User: How can a nanobody grip a site that mixes exposed charges, a polar loop and a nonpolar patch of helix? The target is a DUF1876 domain-containing protein from Actinomycetes.

Target sequence: MHTTTWSVEIFIGEHEDHTHAEARLTTAKSGRELSGEGTARRNPSDPDVPEIGDELATARALSDLAHKLLETAADDIGSMTHERVHLYR

Starting nanobody: QVQLQESGGGLVAAGGSLRLSCAASGNTFNILGTGWYRQAPGKERELVASINFVDITNYADSVKGRFTISRDNAKNTVYLAMASLKPEDTAVYYCAASEYYGTRSGLTREELYDYWGQGTQVTVSS

In silico complex, binder last:
């Protein structure tokens, strides 16, 4: 049995009624980096509860990162087979 | 980019029922709310019902008790069940989707809706 460790860092910026998050994946040995981004927009008529924006933006960033990682896998598979590969979320 | 497709409209007798569907496609993860609007000829488009990502709903007073909005996340579809239909419910019904999260205020303002369907005609005969 062998294991590999990857890391994801979440960076969150809060600006008025907007929250932006970046999820940055770093793979262990290769140091390959992928990032996903997400935002959250508060209805200006609602009270400001920053945790909600942070959670939504982060969820969106992680979803975007997951999609990009699937695309990377599809590209890697295609380069081995020289065929186009379709992935579905 | 999100596309919305309404279906289920048509002609129905007063007192009858219809169920409208709004199927979303594209990057739907960012949709945090969906609303149904309607526009009768010569009138401004008005909110009928809205539902957010935690199932908080809003209804126009004129449809409360008769219409029910619901969603099926597995199908990326929002429904409007319309019962006890009246001739004044005759309009083109539009599905709209928002990336704004609303909590206390709901998603009742038209400006908060980023994406719109083409509309489906509902006609209620007397």
């Amino acid at each position: 049995m062998h294991t590999t460790t990857w890391s994801v860092e979440i960076f969150i910026g809060e600006h008025e009624d907007h929250t932006h998050a970046e999820a940055r994946l770093t793979t262990a040995k290769s140091g390959r980096e992928l990032s996903g981004e997400g935002t959250a927009r508060r209805n200006p008529s609602d009270p400001d509860v920053p945790e909600i924006g942070d959670e939504l933006a982060t969820a969106r960033a992680l979803s975007d990162l997951a999609h990009k990682l699937l695309e990377t896998a599809a590209d890697d598979i295609g380069s081995m087979t020289h065929e186009r590969v379709h992935l579905y979320r | 980019q999100v596309q919305l497709q309404e279906s289920g409209g048509g002609l129905v007798a007063a007192g009858g029922s219809l169920r409208l569907s709004c199927a979303a496609s594209g990057n739907t993860f960012n949709i945090l709310g969906t609303g149904w609007y309607r526009q009768a000829p010569g009138k401004e488009r008005e909110l009928v019902a809205s539902i957010n990502f935690v199932d908080i709903t809003n209804y126009a007073d004129s449809v409360k008790g008769r219409f029910t909005i619901s969603r099926d996340n597995a199908k990326n579809t929002v429904y409007l069940a319309m019962a006890s239909l009246k001739p004044e419910d005759t309009a083109v019904y539009y599905c709209a989707a928002s990336e704004y999260y609303g909590t206390r205020s709901g998603l009742t303002r038209e400006e908060l809706y980023d994406y719109w369907g083409q509309g489906t005609q509902v006609t209620v005969s007397s």

Expert: It has to replace the water around polar groups with hydrogen bonds while covering nonpolar surface. The target presents a strand (Thr39 to Arg41), a loop containing Asn43 and Asp46, and helical residues including Ile52, Leu56 and Arg60. All structures and outcomes here are computed, not measured. Numbering runs sequentially along each chain, without an antibody scheme.

User: Binder Ile31 in CDR1 grazes target Arg60, and Phe53 in CDR2 rests on target Leu56. Does p.Ile31Pro/p.Phe53Ala favour binding or disfavour it?

Expert: The prediction disfavours it, and no reliable pose emerges. Proline may distort CDR1, or alanine may leave Leu56 uncovered.

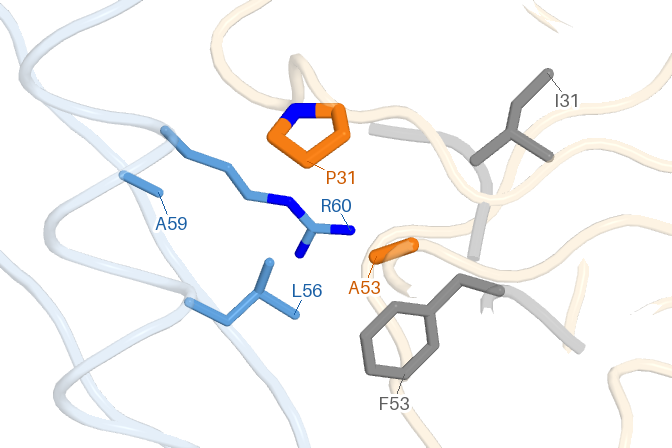
The p.Ile31Pro/p.Phe53Ala sites near target Leu56 and Arg60, with old side chains gray, new ones orange and target residues blue. Here and below, any dashes link polar atoms that lie close in one sampled model; the text follows the consensus of the predictions, so the two can differ.

User: In CDR3, Thr103 hydrogen-bonds to target Asp46, and Leu112 brushes target Asn43 and Pro44. Does p.Thr103Leu/p.Leu112Arg give the target a stronger partner?

Expert: No, a weaker one is predicted. The binder's placement is uncertain, so contacts cannot explain why.

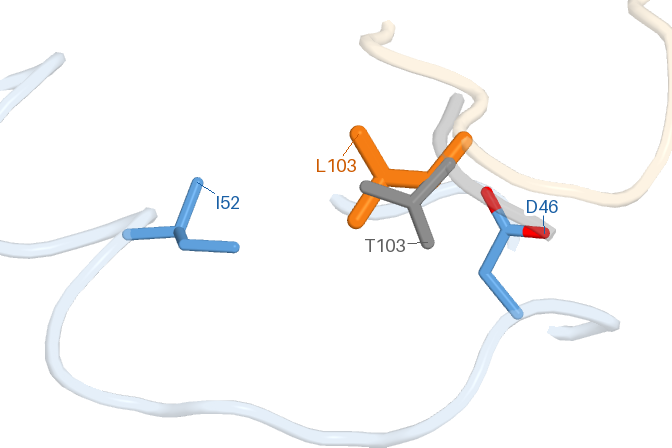
Substitution p.Thr103Leu with target Asp46 and Ile52.

User: CDR1's Phe29 lies against target Arg60 and Ser63. Can p.Phe29Gln/p.Leu112Tyr, which also replaces that lightly touching leucine, be regarded as beneficial?

Expert: No, it is predicted to be detrimental, with no dependable pose. Losing the ring against the helix could matter, but neither substitution is isolated.

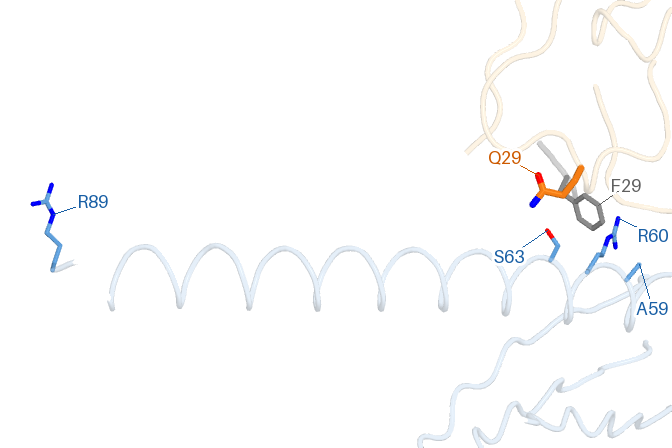
Substitution p.Phe29Gln with target Ala59, Arg60 and Ser63.

User: Binder Leu32 contacts target Arg60. CDR3's Tyr101 nestles among target Ala40, Arg41, Arg42, Ile52, Gly53 and Leu56, pairing its backbone with Arg41 and Asn43. Does p.Leu32Ile/p.Tyr101His make association less stable?

Expert: Yes, modelled association is less stable, and the pose is unresolved. The smaller, more polar histidine may fill that pocket poorly, though isoleucine could contribute.

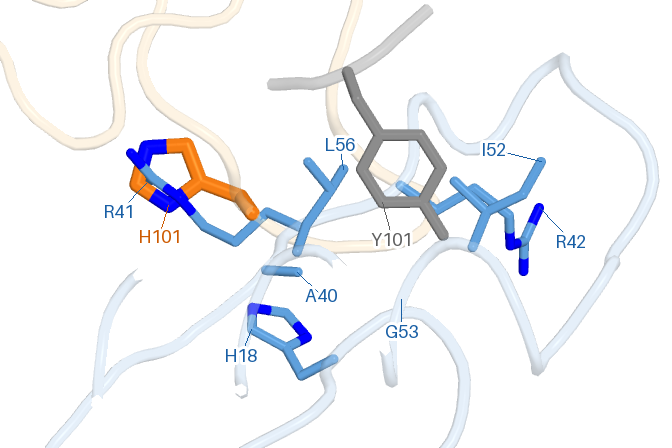
Substitution p.Tyr101His, laid onto the earlier design's pose, with target Arg41, Ile52 and Leu56.

User: Predict how affinity shifts with p.Tyr101Leu/p.Thr103Leu, replacing both the pocket tyrosine and the threonine bonded to target Asp46.

Expert: Downward; predicted affinity drops. No convincing pose is found, perhaps because an aromatic ring and both hydroxyls disappear together.

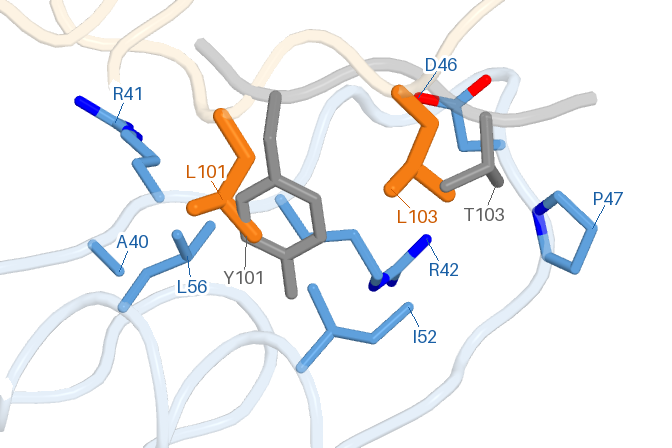
Substitutions p.Tyr101Leu/p.Thr103Leu with target Arg41, Asp46 and Leu56.

User: Does p.Phe29Tyr/p.Tyr101Leu, changing the ring on the target helix and the one in the pocket, favour binding?

Expert: It is predicted to disfavour it, again without a trustworthy pose. Leu101 is a suspect, being shared with the previous variant. The starting design remains the best so far.

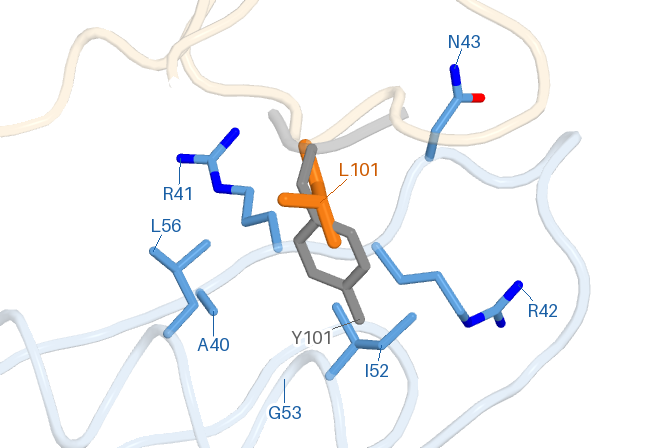
Substitution p.Tyr101Leu with target Arg41, Ile52 and Leu56.

User: CDR3's Gly102 only skims target Asn43 and Asp46. Does p.Gly102Ser make a stronger partner?

Expert: Yes, a far stronger one in the prediction. Ser102 hydrogen-bonds to both residues, while binder Thr103 gives up its side-chain bond to Asp46. A small hydroxyl seems well suited to bridging this polar loop, and serine may also restrain CDR3. This becomes the best design so far and the basis for what follows.

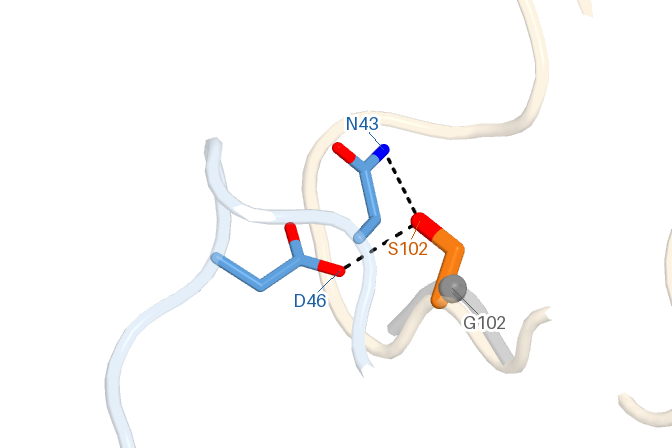
Substitution p.Gly102Ser with target Asn43 and Asp46.

User: CDR3's Ser105 hydrogen-bonds to target Asp46 and the backbone of target Ser45. Is p.Ser105Leu beneficial?

Expert: No, it is modelled as detrimental. Leucine leans on Ser45 and keeps the backbone bond to Asp46, but the side-chain bonds vanish, as does binder Ser102's bond to Asn43. Nonpolar contact apparently cannot replace them.

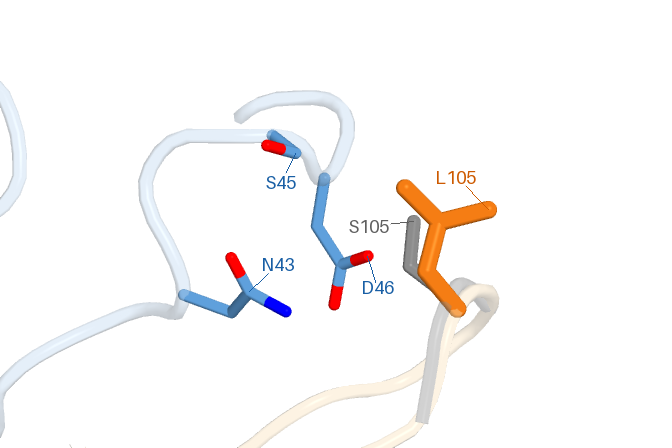
Substitution p.Ser105Leu with target Asn43, Ser45 and Asp46.

User: Binder Tyr101 now also hydrogen-bonds to the backbone of target Gly53, and Ser105 holds the target loop. Does p.Tyr101Asn/p.Ser105Asn destabilise association?

Expert: Yes, predicted association is far less stable. Asn105 preserves serine's hydrogen bonds, whereas Asn101 keeps only the backbone pairing and contact with target Leu56. The emptied pocket is the likelier cause, though this variant cannot prove it.

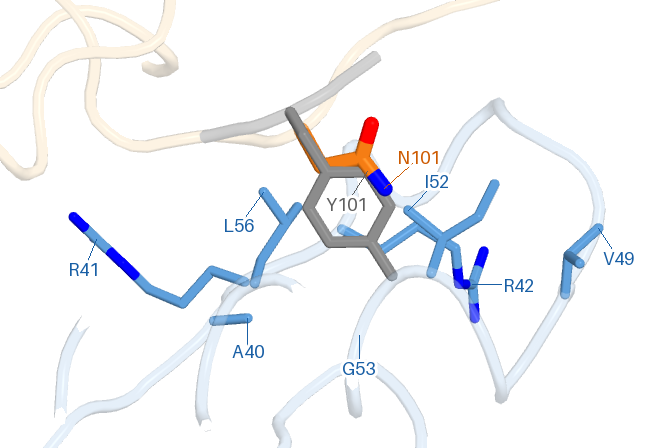
Substitution p.Tyr101Asn with target Arg41, Gly53 and Leu56.

User: In CDR3, Tyr100 rests on target Arg41, and Glu110 has no consistent target contact. Which way does p.Tyr100Asp/p.Glu110Pro shift affinity?

Expert: Sharply downward in the prediction, with no credible pose. Aspartate may be a poor replacement for a ring against arginine despite its complementary charge, or proline may bend CDR3.

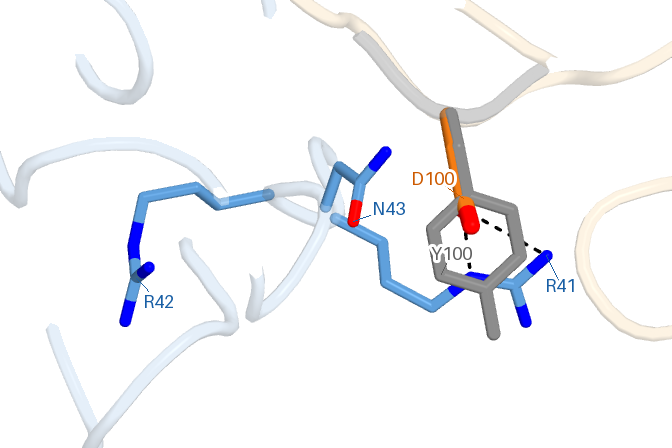
Substitution p.Tyr100Asp with target Arg41, Arg42 and Asn43.

User: Does p.Ser105Glu, at the serine bonded to target Ser45 and Asp46, favour binding?

Expert: The model strongly disfavours it. Glutamate hardly reaches either residue, and binder Leu32, Glu99 and Arg104 each lose a contact. Repulsion from Asp46 plausibly adds to the cost of the missing hydrogen bonds.

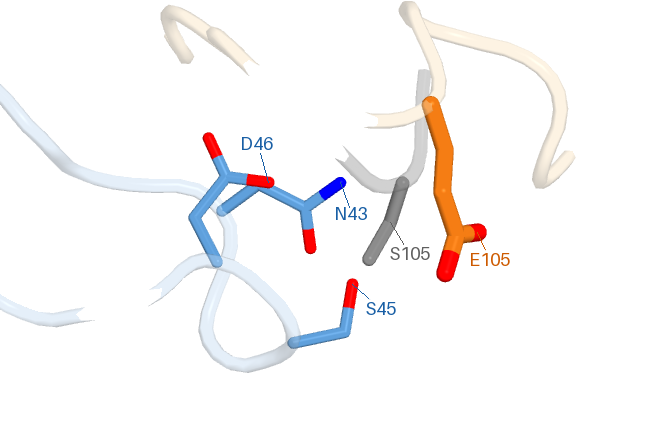
Substitution p.Ser105Glu with target Asn43, Ser45 and Asp46.

User: CDR1's Asn30 packs against and hydrogen-bonds to target Arg60. CDR3's Glu99 forms a salt bridge with target Arg41 and a backbone bond to Arg60. Does p.Asn30Asp/p.Glu99Tyr make a stronger partner than the best design so far?

Expert: Yes, a stronger one is predicted. Asp30 retains only the backbone bond to Arg60. Tyr99 gives up the salt bridge and keeps its backbone bond, while hydrogen-bonding to target Thr39 and packing against Thr39, Arg41 and Arg60. That broad contact may outweigh an exposed ion pair, although Asp30's charge could also help. Both join Ser102 in the new best design so far.

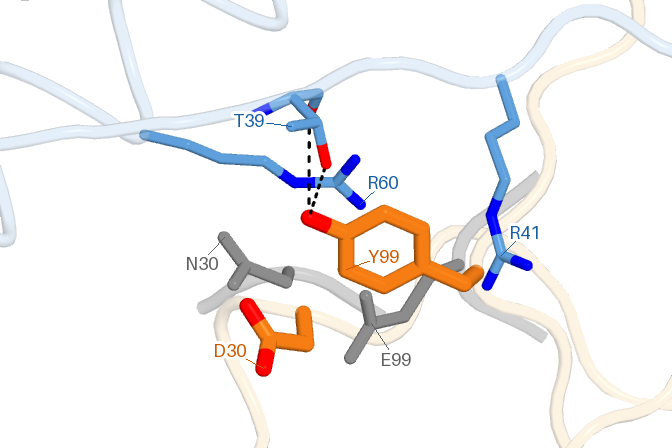
Substitutions p.Asn30Asp/p.Glu99Tyr with target Thr39, Arg41 and Arg60.

User: CDR1's Thr34 makes no lasting target contact. CDR3's Arg104 lies on target Pro47 and bonds through its backbone to target Asp46. Is p.Thr34Asn/p.Arg104Phe beneficial?

Expert: No, it is computed to be detrimental. Phe104 keeps both contacts and Asn34 makes none. Binder Tyr99 slips off target Arg41, but Thr103 and Ser105 gain bonds, so the contacts offer no clear explanation.

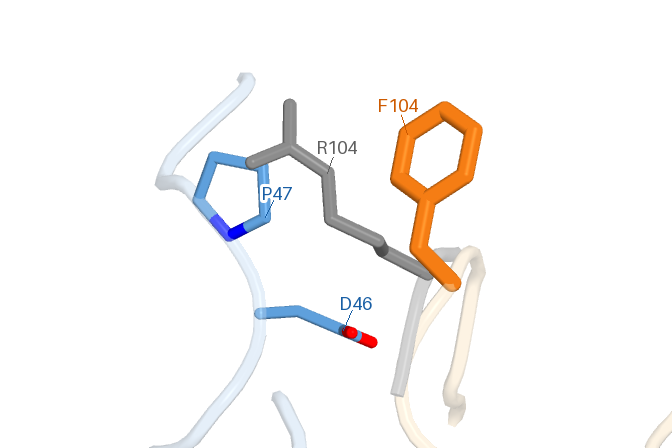
Substitution p.Arg104Phe with target Asp46 and Pro47.

User: Binder Thr103 now holds target Asp46 by its backbone alone, and Ser105 by both backbone and side chain. Does p.Thr103Val/p.Ser105Leu make association less stable?

Expert: Yes, it is expected to be less stable. Val103 reaches target Ile52 and Leu105 meets target Ser45, but serine's side-chain bond goes, and binder Tyr99 loses its bonds to target Thr39. The earlier result with Leu105 suggests it is responsible.

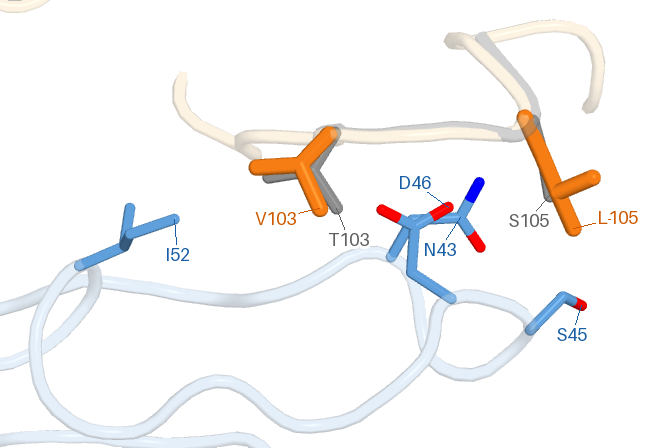
Substitutions p.Thr103Val/p.Ser105Leu with target Ser45, Asp46 and Ile52.

User: Predict the shift for p.Arg104Phe/p.Ser105Leu, at the arginine on target Pro47 and the serine on target Asp46.

Expert: Downward; affinity likely drops. Phe104 again keeps arginine's contacts, while Leu105 lacks the side-chain bond to Asp46 and binder Ser102 releases target Asn43. A weakened polar network is a plausible cause.

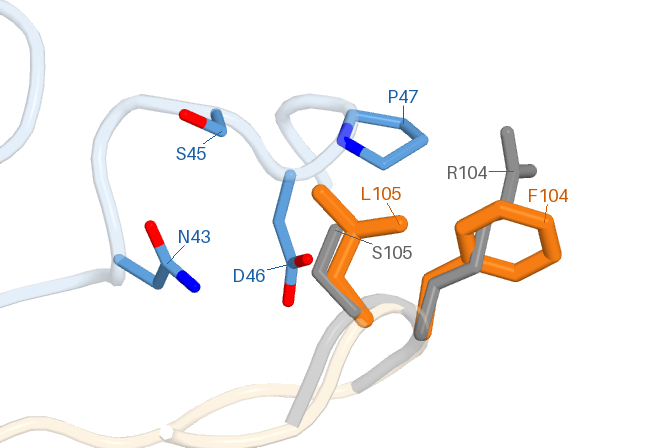
Substitutions p.Arg104Phe/p.Ser105Leu with target Ser45, Asp46 and Pro47.

User: Does p.Ser105Leu alone, removing the hydroxyl bonded to target Asp46, favour binding now that Asp30 and Tyr99 are present?

Expert: It is strongly disfavoured in the prediction. Leucine again settles against target Ser45, and binder Tyr99 loses its Thr39 bonds and Arg60 packing. The hydroxyl may help position the whole of CDR3. Why the paired variants suffer less is unclear.

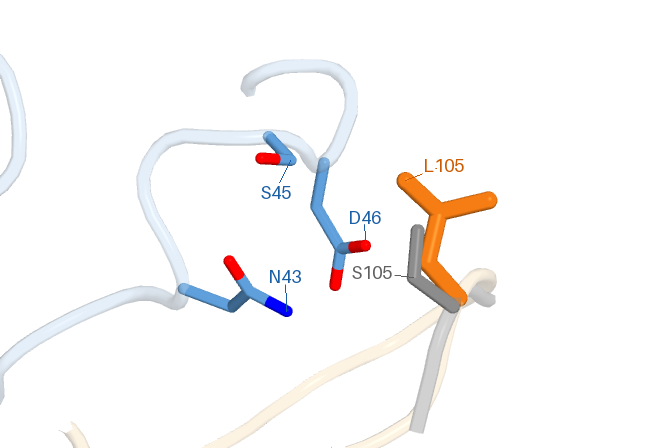
Substitution p.Ser105Leu with target Asn43, Ser45 and Asp46.

User: Binder Tyr101 still fills its pocket and bonds to target Gly53. Does p.Tyr101Leu by itself make a stronger partner?

Expert: No, a far weaker one is predicted. Leucine keeps the backbone pairing and touches target Ile52 and Leu56, but loses the packing along Ala40 to Arg42 and all contact with Gly53. Binder Phe53 and Tyr99 lose contacts too. Tyrosine's length and hydroxyl appear to tie strand and helix together.

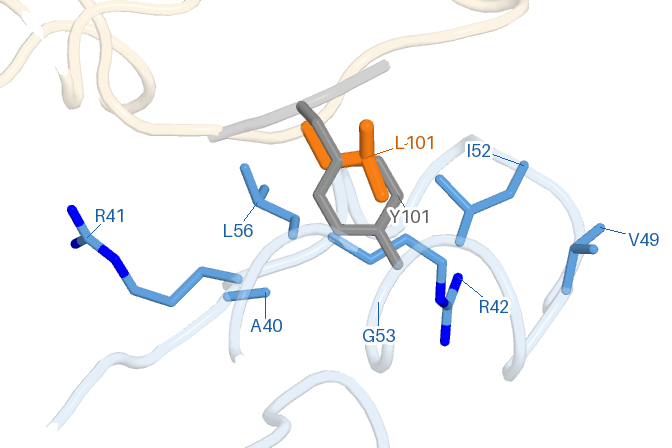
Substitution p.Tyr101Leu with target Ala40, Arg41, Gly53 and Leu56.

User: Is p.Tyr101Phe/p.Thr103Ile beneficial, changing that pocket residue and the threonine whose backbone holds target Asp46?

Expert: No, it is modelled as highly detrimental. Phe101 preserves the pocket packing but cannot hydrogen-bond to target Gly53. Ile103 adds contact with target Ile52, and binder Tyr99 loses its Thr39 bonds. The missing Tyr101 hydroxyl may matter greatly, but isoleucine could share the blame.

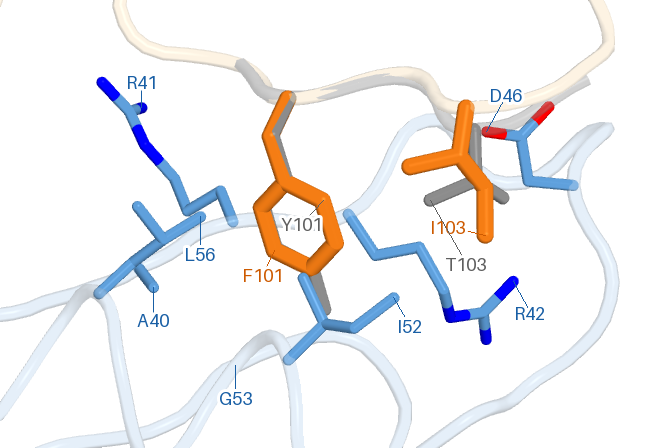
Substitutions p.Tyr101Phe/p.Thr103Ile with target Asp46, Ile52 and Gly53.

User: Does p.Thr103Asn, at that same backbone contact with target Asp46, make association less stable?

Expert: No, predicted stability is about the same. Asparagine keeps the backbone bond and touches target Ile52, suggesting that the main chain does most of the work here. Thr103 stays.

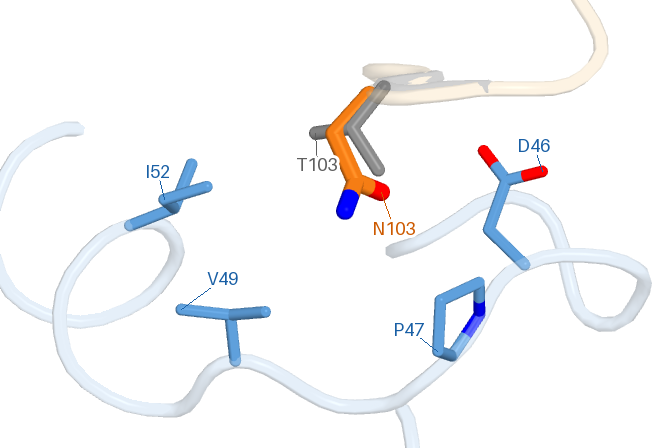
Substitution p.Thr103Asn with target Asp46, Pro47 and Ile52.

User: Which design is best overall?

Expert: The one carrying p.Asn30Asp/p.Glu99Tyr/p.Gly102Ser. It is predicted to bind far better than the start, with moderate confidence in its modelled interface.

Final sequence: QVQLQESGGGLVAAGGSLRLSCAASGNTFDILGTGWYRQAPGKERELVASINFVDITNYADSVKGRFTISRDNAKNTVYLAMASLKPEDTAVYYCAASYYYSTRSGLTREELYDYWGQGTQVTVSS

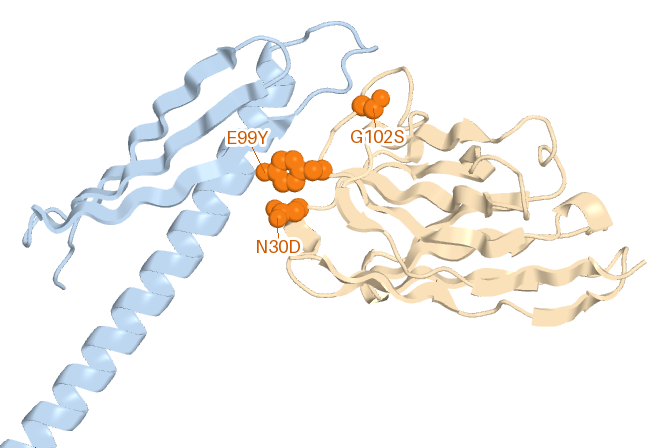
The final complex, with the target pale blue, the binder pale orange and side chains that differ from the start as orange spheres.

User: What does this target want from a binder?

Expert: The predictions favour an interface carried by CDR3. Binder position 101 suits tyrosine, which fills the pocket between strand and helix and bonds to target Gly53. Positions 102 and 105 suit serines, whose small hydroxyls engage the target loop at Asn43 and Asp46, supported by backbone bonds from binder residues 103 to 106. Position 103 also tolerates asparagine.

Tyr99 against target Thr39 and the arginines is favoured together with Asp30, though their contributions are not separated. Binder Phe29, Leu32 and Phe53 cover the target helix, and Tyr100 covers target Arg41. These are sensible to keep, although each is changed only alongside another substitution.

The predictions argue against smaller side chains at binder position 101, against leucine or glutamate at 105, and against trading hydrogen bonds to the target loop for nonpolar bulk.